Engineer: The target is uroporphyrinogen-III synthase from Spongiibacteraceae: MAIKNPPDLRGLRILVTRPPGRADTLLQALAAAGAVCSHLPLMQIDALAEPEHLDIIRLTRSRIMDLDNYRRIIFISVNAVEYGMALIDEFWPQWPQRLSAYAIGEATAAALQQWGITCQSAGGAMNSESLLGHKELQNLDHDKVLIVRGLGGREALATSLRERGAVVDYAECYQRKSPTLEHGELHALLVKQQINAVCLNSGETLDYFYQHCPPTSCSETLALVLPGQRVAGLASELGYTRIIQAENAGTAATLAALGKMDERI

The starting design is a 74-residue minibinder: MSRGPEMSPDFLRRLMDIFRRLDDPEKAERVRRSPGDKEELERLIYDAAARAIRRGDQEMKEELLELDGELVAA

What is the site like?

Analyst: It comprises target residues L54, I57, R58, R61, S62, M65, D66, D68, E90 and F91 in helices, plus W92 and P93 in a loop, so it mixes charged and hydrophobic side chains. The structures are models, and every effect on binding is a prediction drawn from them. The starting design has no reliable placement on the target.

Engineer: The first mutant carries E42→A, in the binder's helix 3. What does it do?

Analyst: With no settled pose, E42 has no contacts to describe. The mutation is computed to be strongly favorable, and this mutant becomes the parent sequence. A42 only grazes target R58, too little to explain the gain. Alanine may help by stabilizing the helix or by removing a charge that is costly to bury.

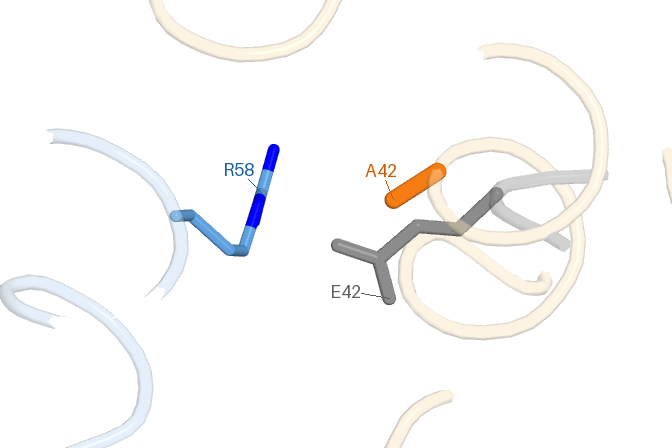
E42→A beside target R58, with the old side chain gray, the new one orange and target residues blue. Each close-up shows one of several predicted models, with close polar atoms joined by dashes; the discussion ignores those that don't recur across predictions.

Engineer: What about D47→A, on the same helix?

Analyst: D47 has no consistent partner on the target. The change is computed to be neutral, so the parent sequence stays. A47 finds no partner either, which suggests the position matters little, although binder K61 gains a salt bridge to target D66.

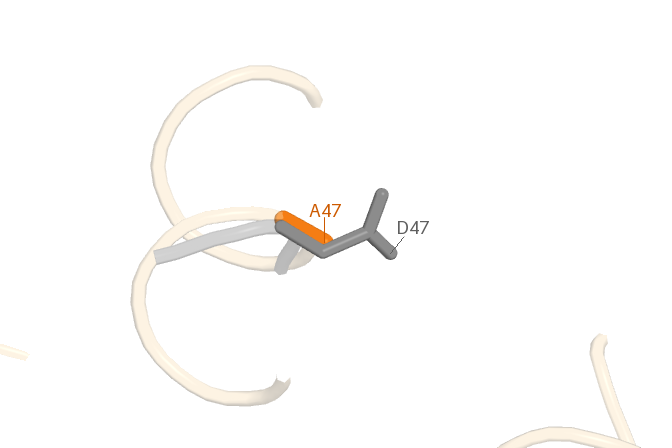
D47→A, with no target residue near enough to draw.

Engineer: Binder A50 rests against target F91. How does A50→F fare?

Analyst: It is computed to be unfavorable and is dropped. F50 packs against target E90 and F91, and the bridge from binder K61 to target D66 appears again. The added contacts don't explain the loss, but the ring may be too bulky for the helix to seat well.

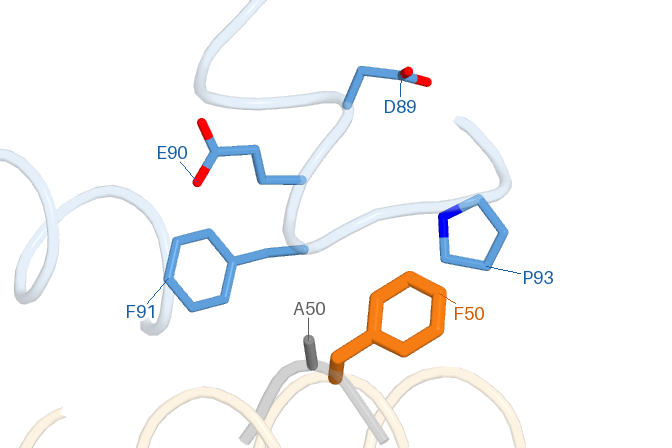
A50→F with target D89, E90, F91 and P93.

Engineer: And L65→F, in helix 4?

Analyst: Binder L65 lies against target M65 and D66. This mutation is also computed to be unfavorable. The binder shifts, leaving F65 just brushing target R154 and L234, away from the site. A rigid ring probably doesn't fit where leucine sits.

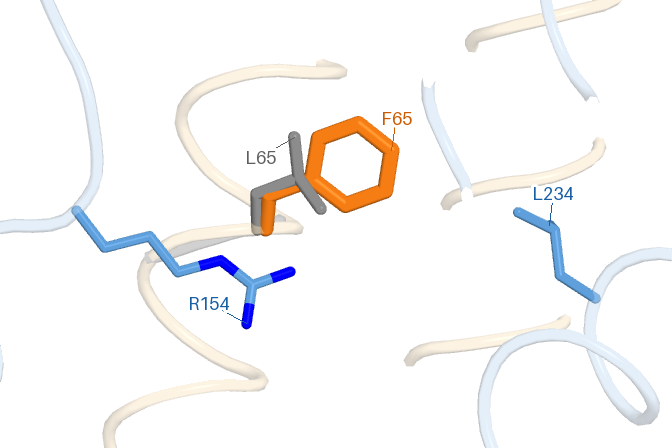
L65→F with target R154 and L234, the old binder overlaid on the new pose.

Engineer: What happens with I53→H?

Analyst: I53, in helix 3, packs against target F91 and W92. The effect is computed to be strongly unfavorable, and the model can no longer place the binder reliably. A flat, polar histidine is presumably a poor substitute for a branched hydrocarbon against these aromatics.

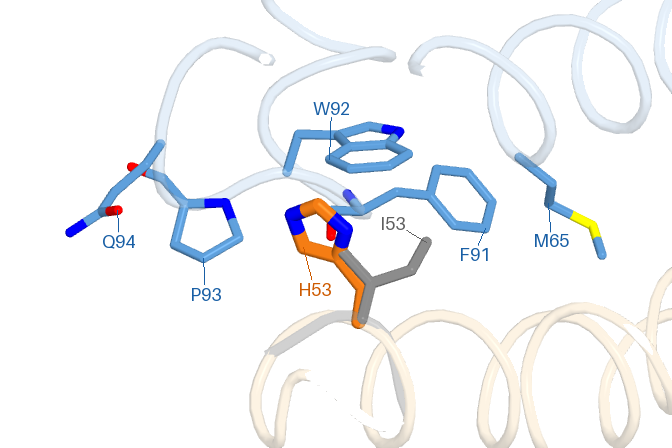
I53→H overlaid on the earlier pose, with target M65, F91, W92, P93 and Q94.

Engineer: Binder Y46 touches target R61, M65 and F91. What does Y46→M give?

Analyst: A mutant that is computed to be highly unfavorable, with no dependable pose. Methionine is hydrophobic, but it likely can't replace a broad ring that suits both an arginine and nonpolar neighbors.

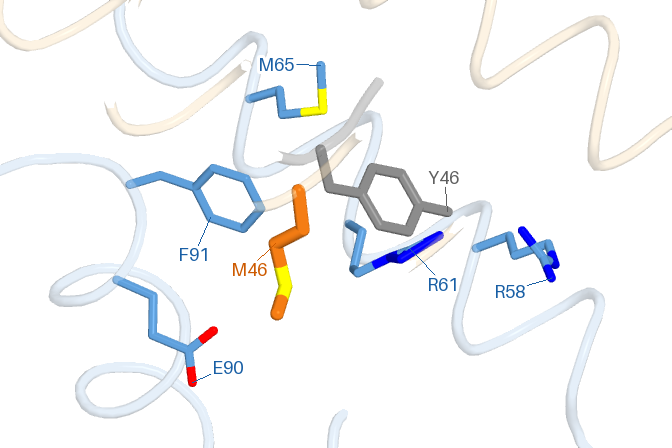
Y46→M with target R58, R61, M65, E90 and F91.

Engineer: How about A49→R?

Analyst: Binder A49 sits against target M65 and F91. Arginine there is computed to be very unfavorable, and the pose becomes uncertain. The likely trouble is a long, charged side chain in a close hydrophobic contact.

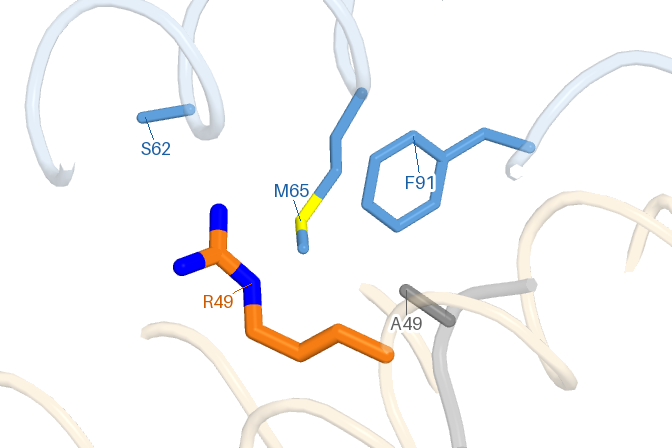
A49→R with target S62, M65 and F91.

Engineer: What if I53→H, R54→L and E62→V come together?

Analyst: In the parent sequence, I53 meets target F91 and W92, R54 leans on target P93, and E62 lies near the like charge of target D66. The combination is computed to be strongly unfavorable, again without a credible pose. I53→H does that alone, so we learn only that the other two don't rescue it.

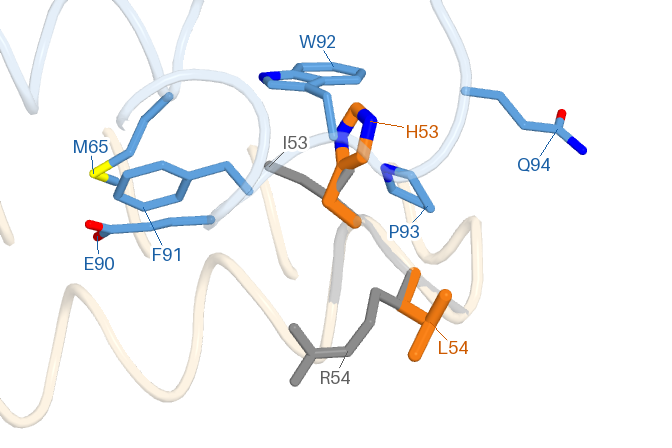
I53→H and R54→L overlaid on the earlier pose, with target M65, E90, F91, W92, P93 and Q94.

Engineer: And R54→A by itself?

Analyst: That removes the long side chain lying on target P93. It is computed to be favorable, and it joins E42→A in the parent sequence. A54 makes only faint contact with P93. Arginine has no salt bridge here, so its packing may not repay the cost of confining a flexible, charged group.

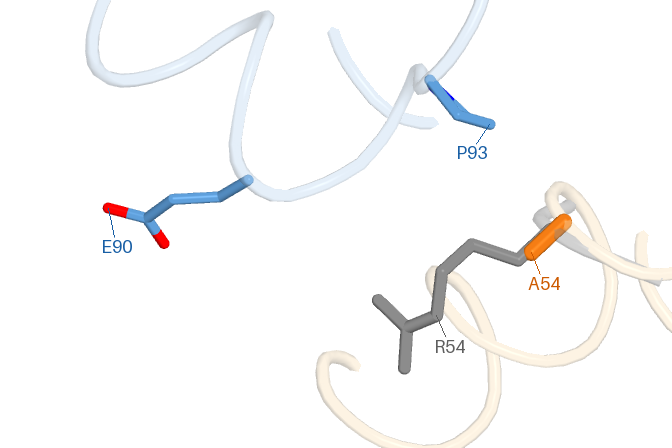
R54→A with target E90 and P93.

Engineer: What does K61→F do, in helix 4?

Analyst: Binder K61 now forms salt bridges with target D66 and D68. Replacing it is computed to be severely unfavorable, and no clear pose remains. Phenylalanine can't pair with those carboxylates, which probably costs the helix an anchor.

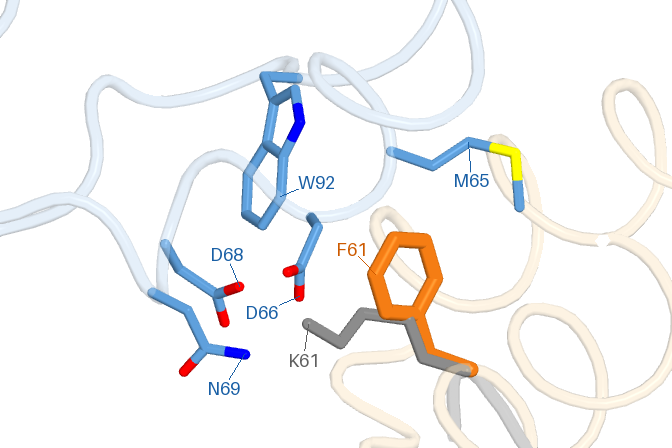
K61→F overlaid on the earlier pose, with target M65, D66, D68, N69 and W92.

Engineer: How does I53→F compare with the parent sequence?

Analyst: It puts a ring where isoleucine meets target F91 and W92. The swap is computed to be strongly unfavorable, with the binder's position unresolved. Since histidine does the same, polarity can't be the whole story. The spot seems to need isoleucine's size and shape.

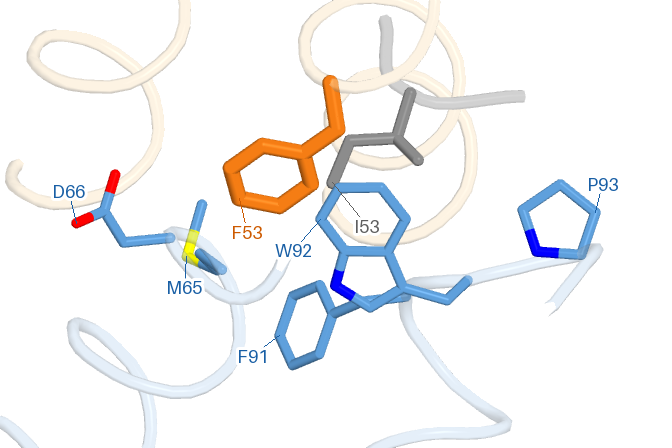
I53→F with target M65, D66, F91, W92 and P93.

Engineer: And K61→E?

Analyst: This reverses the charge that pairs with target D66 and D68. The reversal is computed to be highly unfavorable and leaves no trustworthy pose. Glutamate should repel both aspartates, and together with the phenylalanine result, that points to a need for positive charge.

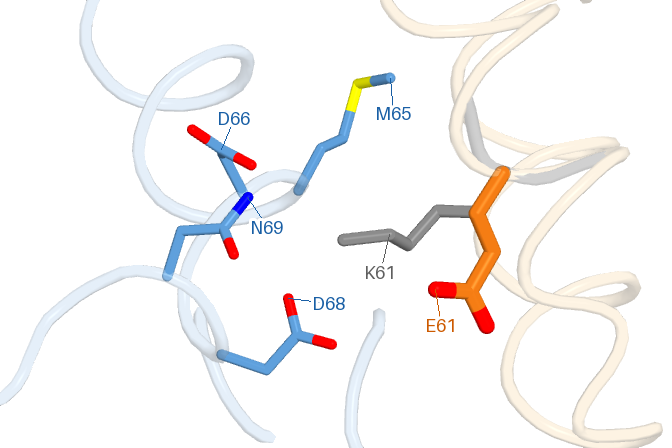
K61→E overlaid on the earlier pose, with target M65, D66, D68 and N69.

Engineer: What comes of combining I45→Y, A50→V and L65→K?

Analyst: Beforehand, binder I45 skims target M65, A50 touches target F91, and L65 rests on target M65 and D66. Together the mutations are computed to be strongly favorable, and all three enter the parent sequence.

The pose shifts. Y45 packs against target F91, V50 against F91 and P93, and K65 lies along target S62 and M65 while forming a salt bridge with D66. Binder Y46 gains a hydrogen bond to target R61 and contact with E90, and binder K61 hydrogen-bonds to the backbone of target M65. Meanwhile, binder Y46 and A49 leave target M65, and binder E39 leaves target L54. Fuller coverage of F91 and another charge pair plausibly help, but no single mutation can take the credit.

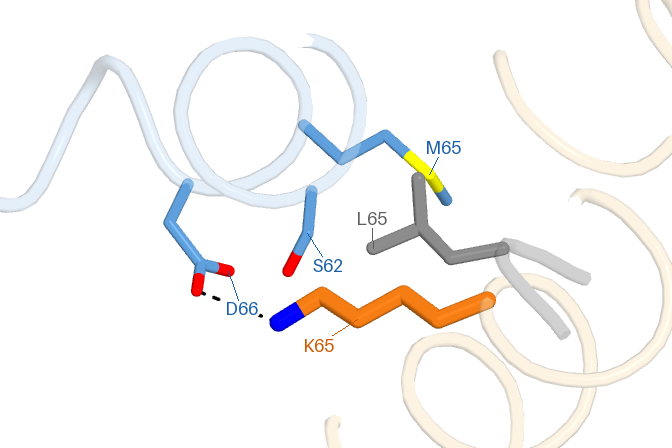
L65→K with target S62, M65 and D66, the old binder overlaid on the new pose.

Engineer: What about E39→T, D68→L and V72→S together?

Analyst: Binder E39 now has no regular contact. Binder D68 packs against target R61 and forms a salt bridge with it, while V72 touches target I57 and R61. This set is computed to be very unfavorable and isn't kept.

T39 still has no partner, L68 touches R61 without the bridge, and S72 hydrogen-bonds to R61. Binder Y45 also loses target F91, and Y46 loses both its packing and its hydrogen bond with R61. The missing charge pair may unsettle that arginine, though the mutations' effects can't be separated here.

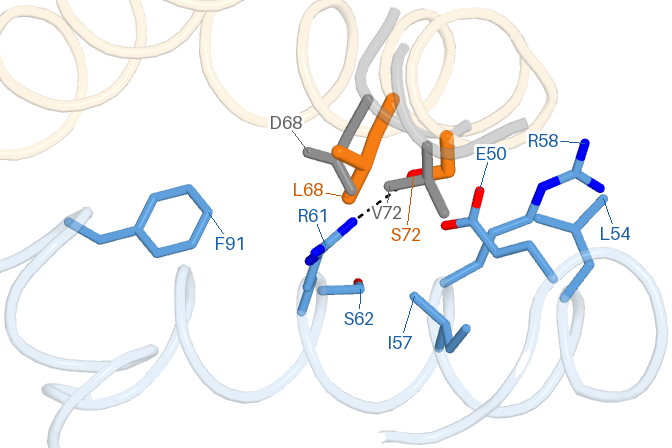
V72→S and D68→L with target E50, L54, I57, R58, R61, S62 and F91.

Engineer: How does V72→F fare?

Analyst: It enlarges the side chain that meets target I57 and R61. The result is computed to be essentially unchanged, so valine stays. F72 keeps R61 but not I57, suggesting that extra bulk is tolerated without adding anything.

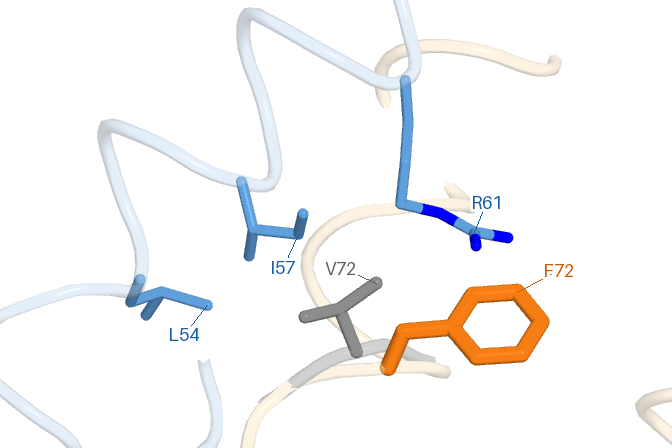
V72→F with target L54, I57 and R61.

Engineer: And V72→S alone?

Analyst: Here a small polar group replaces the valine against target I57 and R61. That is computed to be unfavorable. S72 only brushes target E50, L54 and R61, so the position seems to need nonpolar packing, which valine and phenylalanine both supply. The loss is smaller than in the triple mutant containing it, implying that D68→L, E39→T or both add to the damage there.

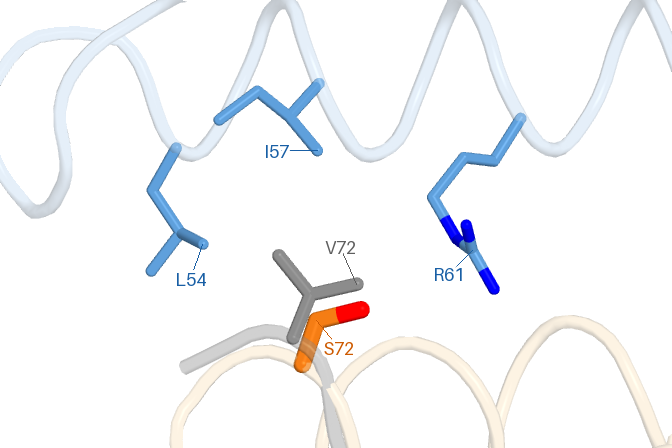
V72→S with target L54, I57 and R61.

Engineer: Which design is best overall?

Analyst: The one carrying E42→A, I45→Y, A50→V, R54→A and L65→K. It is computed to be far more favorable than the start, and its predicted interface is well defined.

Its sequence is: MSRGPEMSPDFLRRLMDIFRRLDDPEKAERVRRSPGDKEELARLYYDAAVRAIARGDQEMKEELKELDGELVAA

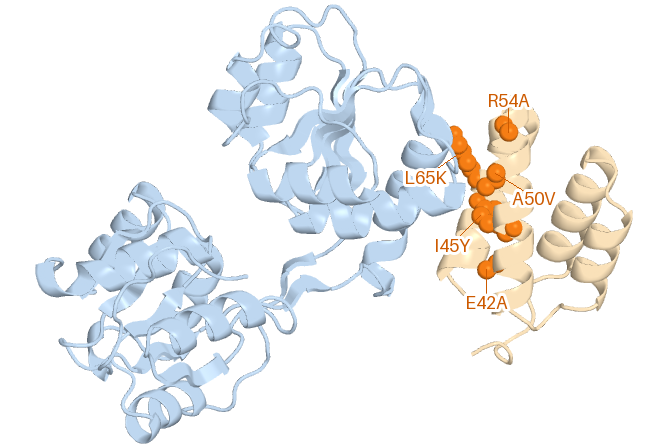
The final complex, with the target pale blue, the binder pale orange and side chains that differ from the start as orange spheres.

Engineer: So what does this target want from a binder?

Analyst: The predictions favor a closely fitted hydrophobic face on helix 3, centered on target F91. That means tyrosine at 46, which also engages target R61, a small alanine at 49, and isoleucine at 53 against target M65, F91 and W92. Y45 and V50 complete the face, though they are supported only jointly with K65. Alanine is preferred to the original charged residues at 42 and 54.

On helix 4, they favor complementary charges: lysines at 61 and 65 toward target D66, and probably aspartate at 68 toward target R61. The backbone of binder G69 hydrogen-bonds to target R58, and position 72 does best with a nonpolar side chain.

The changes to avoid are rings at 50, 53 or 65, methionine at 46, arginine at 49, serine at 72, and loss of the positive charge at 61.